Q: The target is a zinc finger DksA/TraR C4-type domain-containing protein from Actinomycetes.

Target sequence: MEERAGIPEAQRRAAADRIDAARADSERLIGSLTRLWDDVVEASAMTNIDDEHDPEGSTVAFERAQLRDALKQARADLDDLDRAAERVRTGDYWVCERCGGPVPAERLDARPTARTCVACAEKTKG

Starting binder: MEELRKAAEEVIREGEEAMKNPESYIKAKDAIREKIFYLAEKLRKNKEGRSLLTALLIFYYRFRRAF

A: All structures and binding effects here are computed, not measured.

Q: What does K29R/L53F do to the binder's affinity for the target?

A: It sharply reduces predicted affinity. On binder helix 3, L53 rests against target L36, whereas F53 lies against target E63 and L67. Binder R29 gains a hydrogen bond to the target's A110 backbone, but binder R50, T54 and L57 lose packing, suggesting that the ring disturbs its neighbors. The starting design stays.

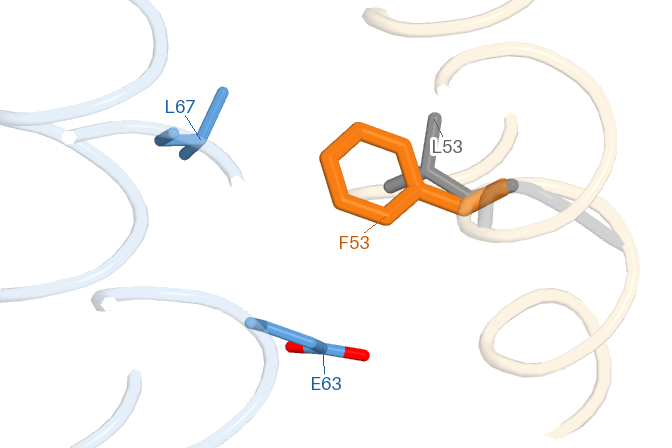
L53F near target E63 and L67, with the old binder overlaid on the new pose, the old side chain gray, the new orange and target residues blue. Dashes in these pictures mark polar contacts in a single prediction; some don't hold up in repeat predictions, and the text doesn't count them.

Q: Rate R33M/R64W as positive, negative or null for affinity.

A: Negative, by prediction. Binder R64 forms salt bridges with target D25 and D77 and a hydrogen bond with S26. Tryptophan trades these for packing against target A22, D77 and L81, while binder M33 settles against target D25. The added packing may not repay the lost polar bonds.

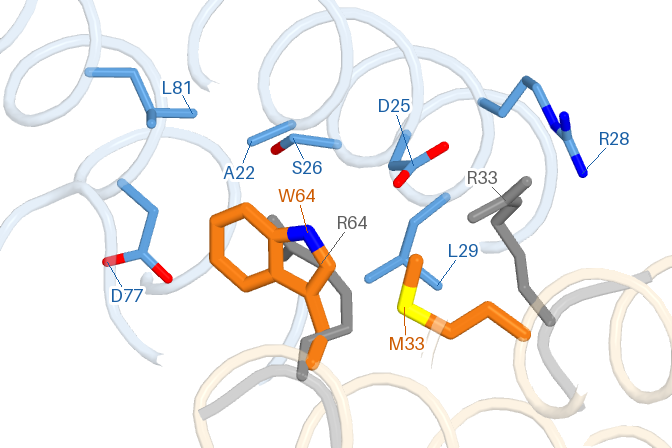
R33M/R64W among target A22, D25, S26, R28, L29, D77 and L81.

Q: Consider F37L/R44K. Does it raise, lower or preserve binding?

A: It lowers predicted binding greatly. On binder helix 2, F37 covers target R28 and L29, while leucine finds no lasting contact. Binder K44 leaves the like-charged target R35 and hydrogen-bonds to S32. That looks benign, so the missing ring is the likelier cause.

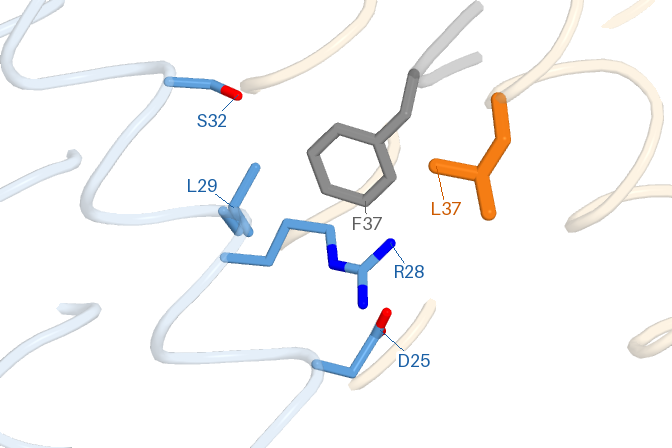
F37L beside target D25, R28, L29 and S32.

Q: I'm deciding whether to order Y25F/I58G. Does it bind better or worse than the best design so far?

A: Much worse, according to the prediction. Binder position 25 loses its contact with target A110, and position 58 its contact with target Q66. Glycine may also loosen helix 3, though this step cannot separate the replacements.

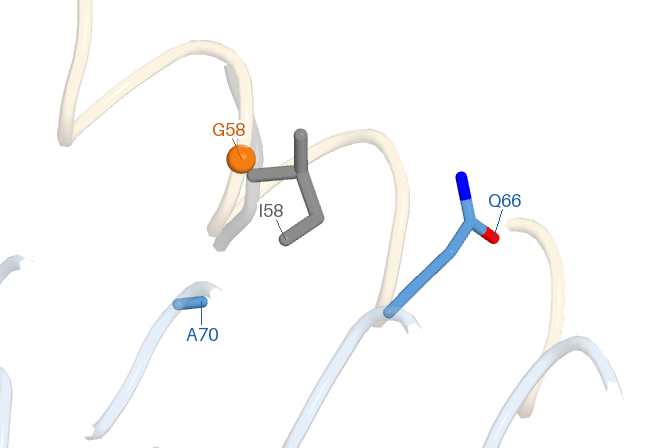
I58G opposite target Q66 and A70.

Q: What does Y60I/R64N do to affinity?

A: It reduces computed affinity steeply. Binder I60 still touches target L29 but lacks tyrosine's hydrogen bond to D25. The short, neutral N64 gives up arginine's bonds to target D25, S26 and D77. Both replacements take polar partners from an acidic patch, which plausibly explains the drop.

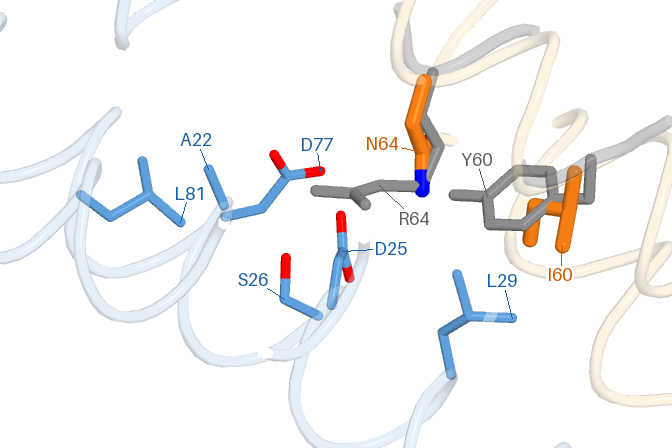
Y60I/R64N with target A22, D25, S26, L29, D77 and L81.

Q: Is Y60N alone positive, negative or null?

A: Strongly negative in the prediction. Binder Y60 lies against target D25 and L29 and hydrogen-bonds to D25; asparagine only grazes L29. Polarity alone seems insufficient without the ring's reach and surface.

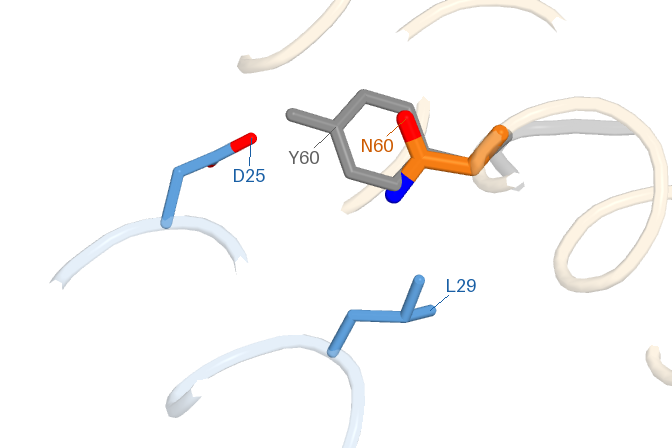
Y60N next to target D25 and L29.

Q: Does R64L/R65W raise, lower or preserve binding?

A: It roughly preserves predicted binding, so the starting design stays. Binder L64 touches target D25 but forms no salt bridges. Binder W65 replaces a salt bridge to target D77 with a hydrogen bond, packs against L81 and T113, and removes a positive charge near target R111. Gains at 65 may offset losses at 64.

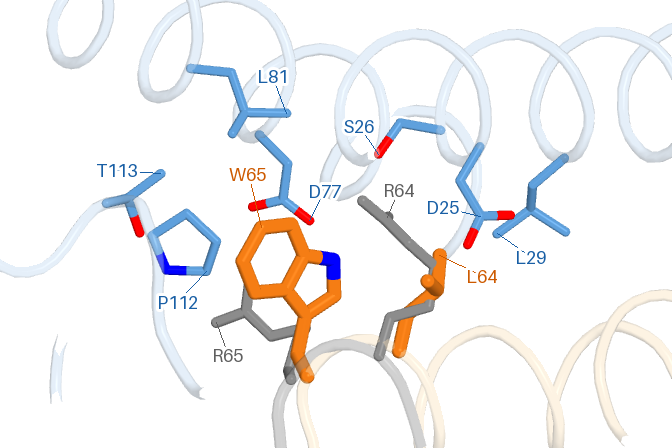
R64L/R65W amid target D25, S26, L29, D77, L81, P112 and T113.

Q: Would an R50E/L57Y variant bind better or worse?

A: Far worse, by prediction, and with no reliable placement on the target, its contacts are unknown. Binder R50 originally pairs with target E63, and binder L57 fits against target S32 and L33. Charge repulsion and crowding are possible explanations.

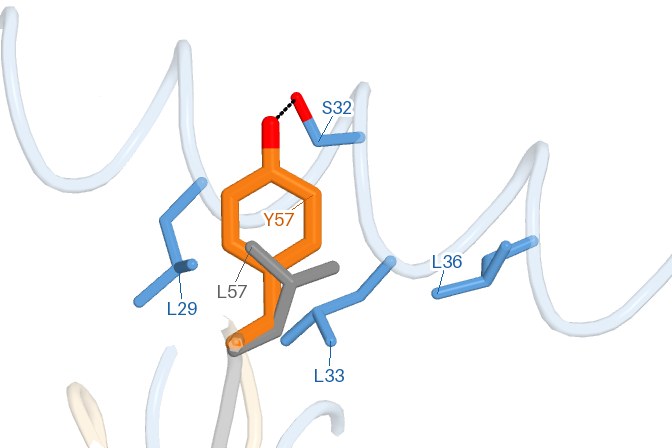
L57Y with target L29, S32, L33 and L36.

Q: How does L53A/R65H affect affinity?

A: It raises predicted affinity, and both replacements carry forward. Binder A53 still touches target L36. Binder H65 holds target D77 by a hydrogen bond instead of a salt bridge, and, being mostly neutral, may ease repulsion from target R111. Binder R33 and E41 also gain salt bridges to target D25 and R35. Neither replacement can be credited alone.

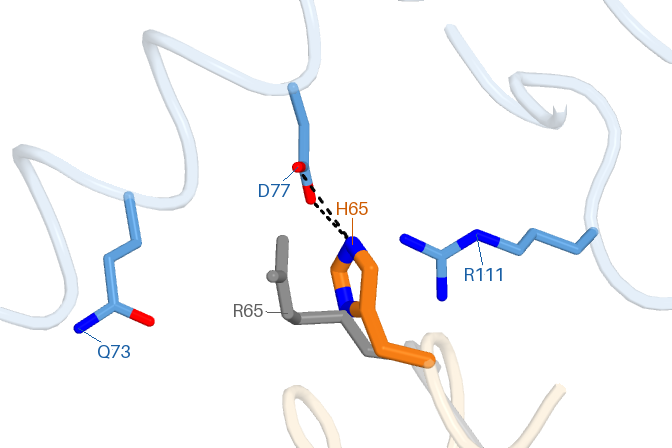
R65H near target Q73, D77 and R111.

Q: Rate A53Q/Y60M on that new design: positive, negative or null?

A: Very negative, the prediction says. Binder Q53 keeps the contact with target L36, while M60 touches target L29 but loses D25. This resembles the earlier tyrosine replacements, although glutamine may contribute.

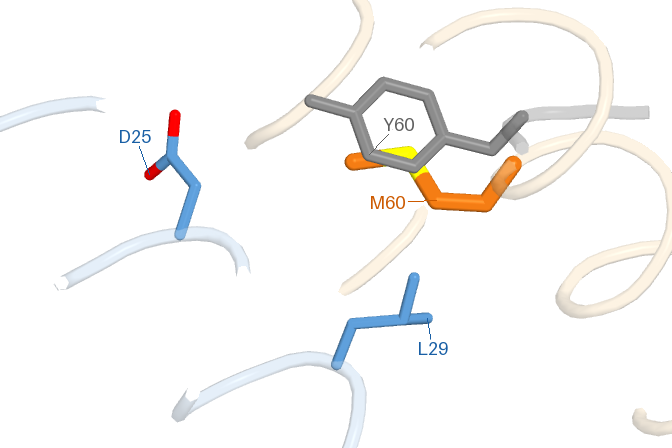
Y60M beside target D25 and L29.

Q: Consider F37L/A53K. Is binding raised, lowered or preserved?

A: Modelled binding is lowered substantially. Binder K53 still meets target L36, but L37 only brushes the surface around target R28 and S32 that phenylalanine covers. Salt bridges from binder E34 and E41 to target R28 and R35 also disappear, so the ring may help seat helix 2.

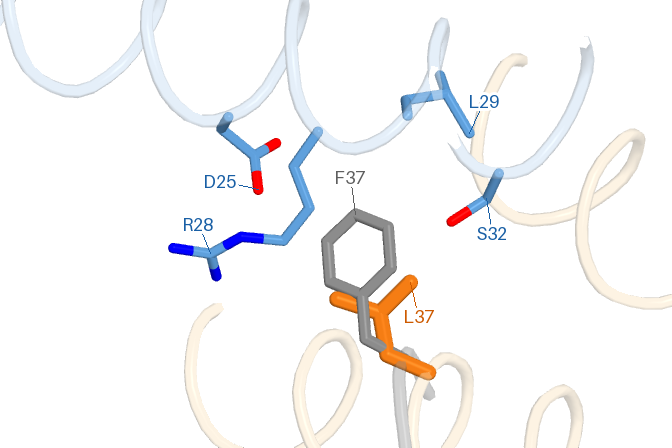
F37L facing target D25, R28, L29 and S32.

Q: If I order I58M/Y61F, should I expect better or worse binding?

A: Neither; predicted binding is about the same, and the pair is not kept. Binder position 58 shifts from target Q66 to A70. Binder F61 retains tyrosine's packing against target L29 and Q73 and adds A70 and A74, suggesting that this hydroxyl is dispensable.

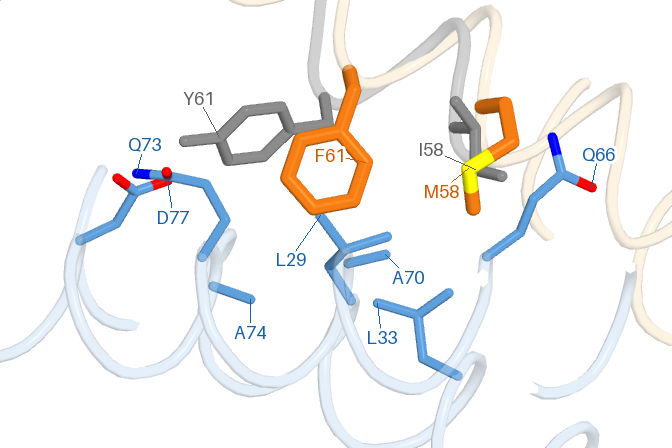
I58M/Y61F among target L29, L33, Q66, A70, Q73, A74 and D77.

Q: What does Y25R/Y61T do to affinity?

A: It leaves computed affinity about level and is not adopted. Binder R25 loses tyrosine's contact with target A110, and T61 only skims target L29 and A70, giving up the ring's packing. The contacts don't explain why this costs so little.

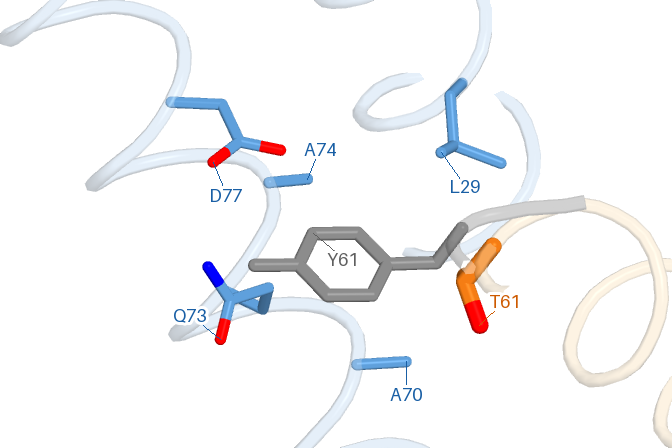
Y61T with target L29, A70, Q73, A74 and D77.

Q: Is R50H/F67Y positive, negative or null?

A: Null, by prediction, so the best design so far stands. Binder H50 exchanges the salt bridge to target E63 for packing against L36 and D39, keeping V40, perhaps an even trade. Binder Y67 leaves target A110, and its backbone hydrogen bond moves from target R107 to R111.

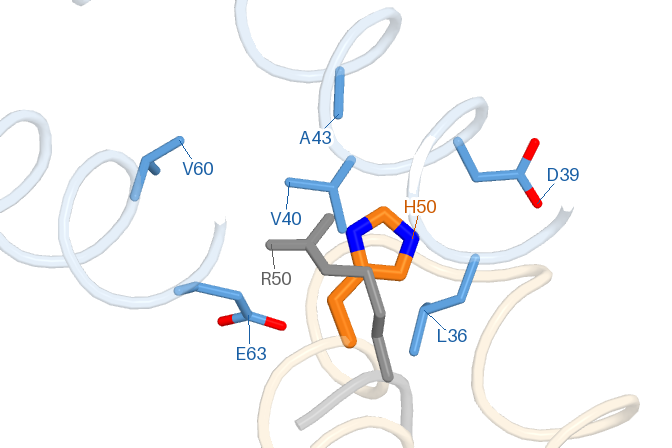
R50H near target L36, D39, V40, A43, V60 and E63.

Q: Does Y25E/F37L raise, lower or preserve binding?

A: It lowers expected binding severely. Binder E25 loses target A110, and L37 keeps target R28 but loses L29 and S32. F37L has now fared badly with different partners, which implicates it without isolating it.

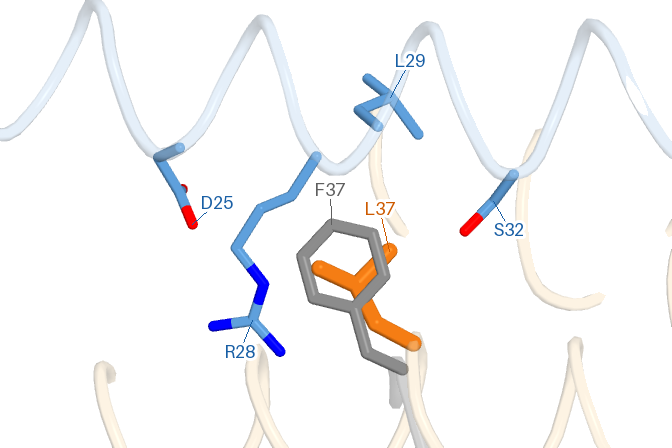
F37L alongside target D25, R28, L29 and S32.

Q: I'm considering T54I. Does it bind better or worse than the best design so far?

A: Better; predicted binding improves, and I54 is kept. On binder helix 3, threonine hydrogen-bonds to target E63 and touches L67. Isoleucine gives up that bond but packs against target L36, E63, Q66 and L67. The larger nonpolar side chain probably fills this leucine-lined space more fully.

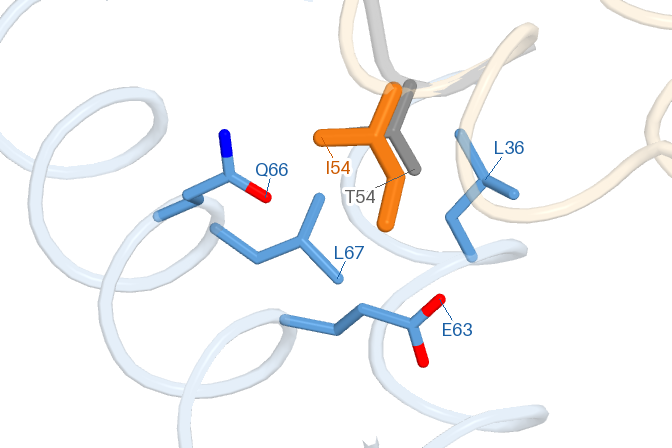
T54I among target L36, E63, Q66 and L67.

Q: What happens to affinity with E23Q/K29P?

A: Predicted affinity falls, so neither is kept. Binder position 23 has no stable target contact before or after, and P29 loses only lysine's glancing touch on target D109. Proline may distort helix 2, since it cannot donate a backbone hydrogen bond.

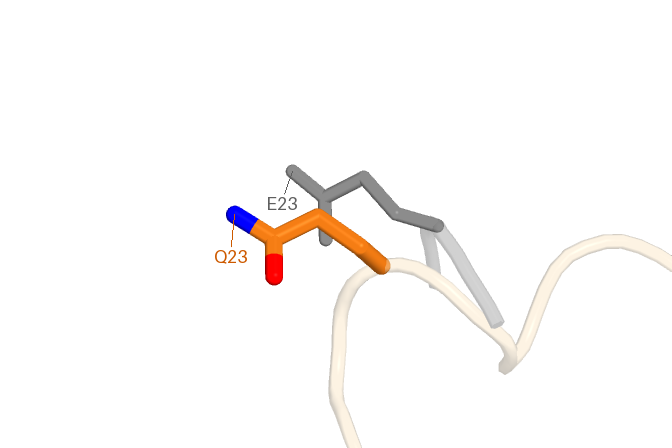
E23Q, with the old binder overlaid on the new pose and no target residue near enough to draw.

Q: Rate P22I/F37Y as positive, negative or null.

A: Positive in the prediction, and both are kept. Binder I22 reaches target E106 and A110, where proline has no lasting contact. Binder Y37 keeps the ring against target R28 and L29 and adds hydrogen bonds to D25's side chain and the D25 and L29 backbones. Either replacement, or both, could supply the gain.

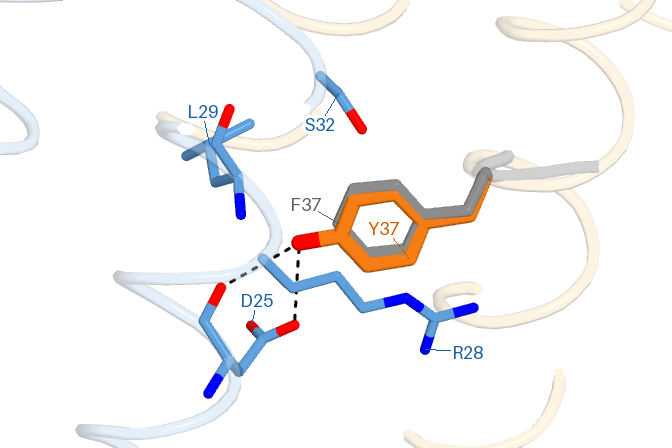
F37Y with target D25, R28, L29 and S32.

Q: Which design is best overall?

A: The one carrying P22I/F37Y/L53A/T54I/R65H. It is predicted to bind far better than the start, with a confidently modelled interface.

Its sequence: MEELRKAAEEVIREGEEAMKNIESYIKAKDAIREKIYYLAEKLRKNKEGRSLAIALLIFYYRFRHAF

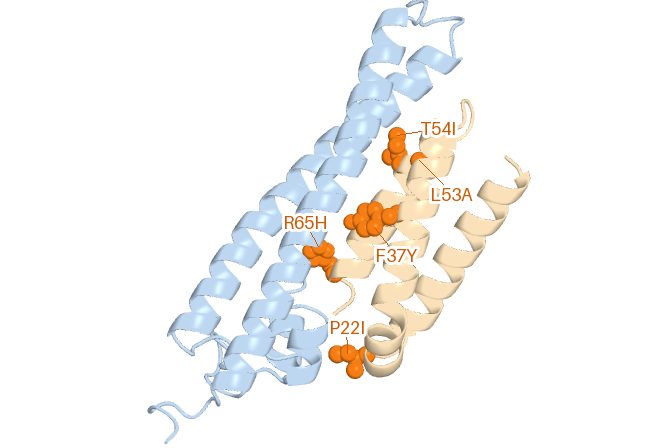
The final complex, with the target pale blue, the binder pale orange and side chains that differ from the start as orange spheres.

Q: What does this target want from a binder?

A: The predictions favor aromatic rings at binder positions 37 and 60, with tyrosines covering target L29 and hydrogen-bonding to D25. They favor isoleucine at binder 54, between target L36 and L67. With less certain individual credit, they support a small residue at binder 53, a nonpolar one at 22 and an uncharged hydrogen-bond donor at 65 facing target D77. Binder R64 suits the acidic patch, although leucine is tolerated alongside W65. Binder positions 25 and 61 appear more forgiving.

They argue against leucine at binder 37 and against asparagine, isoleucine or methionine at 60. From paired replacements only, they also caution against phenylalanine, glutamine or lysine at 53, glycine or proline within the helices, and glutamate at 50 together with tyrosine at 57.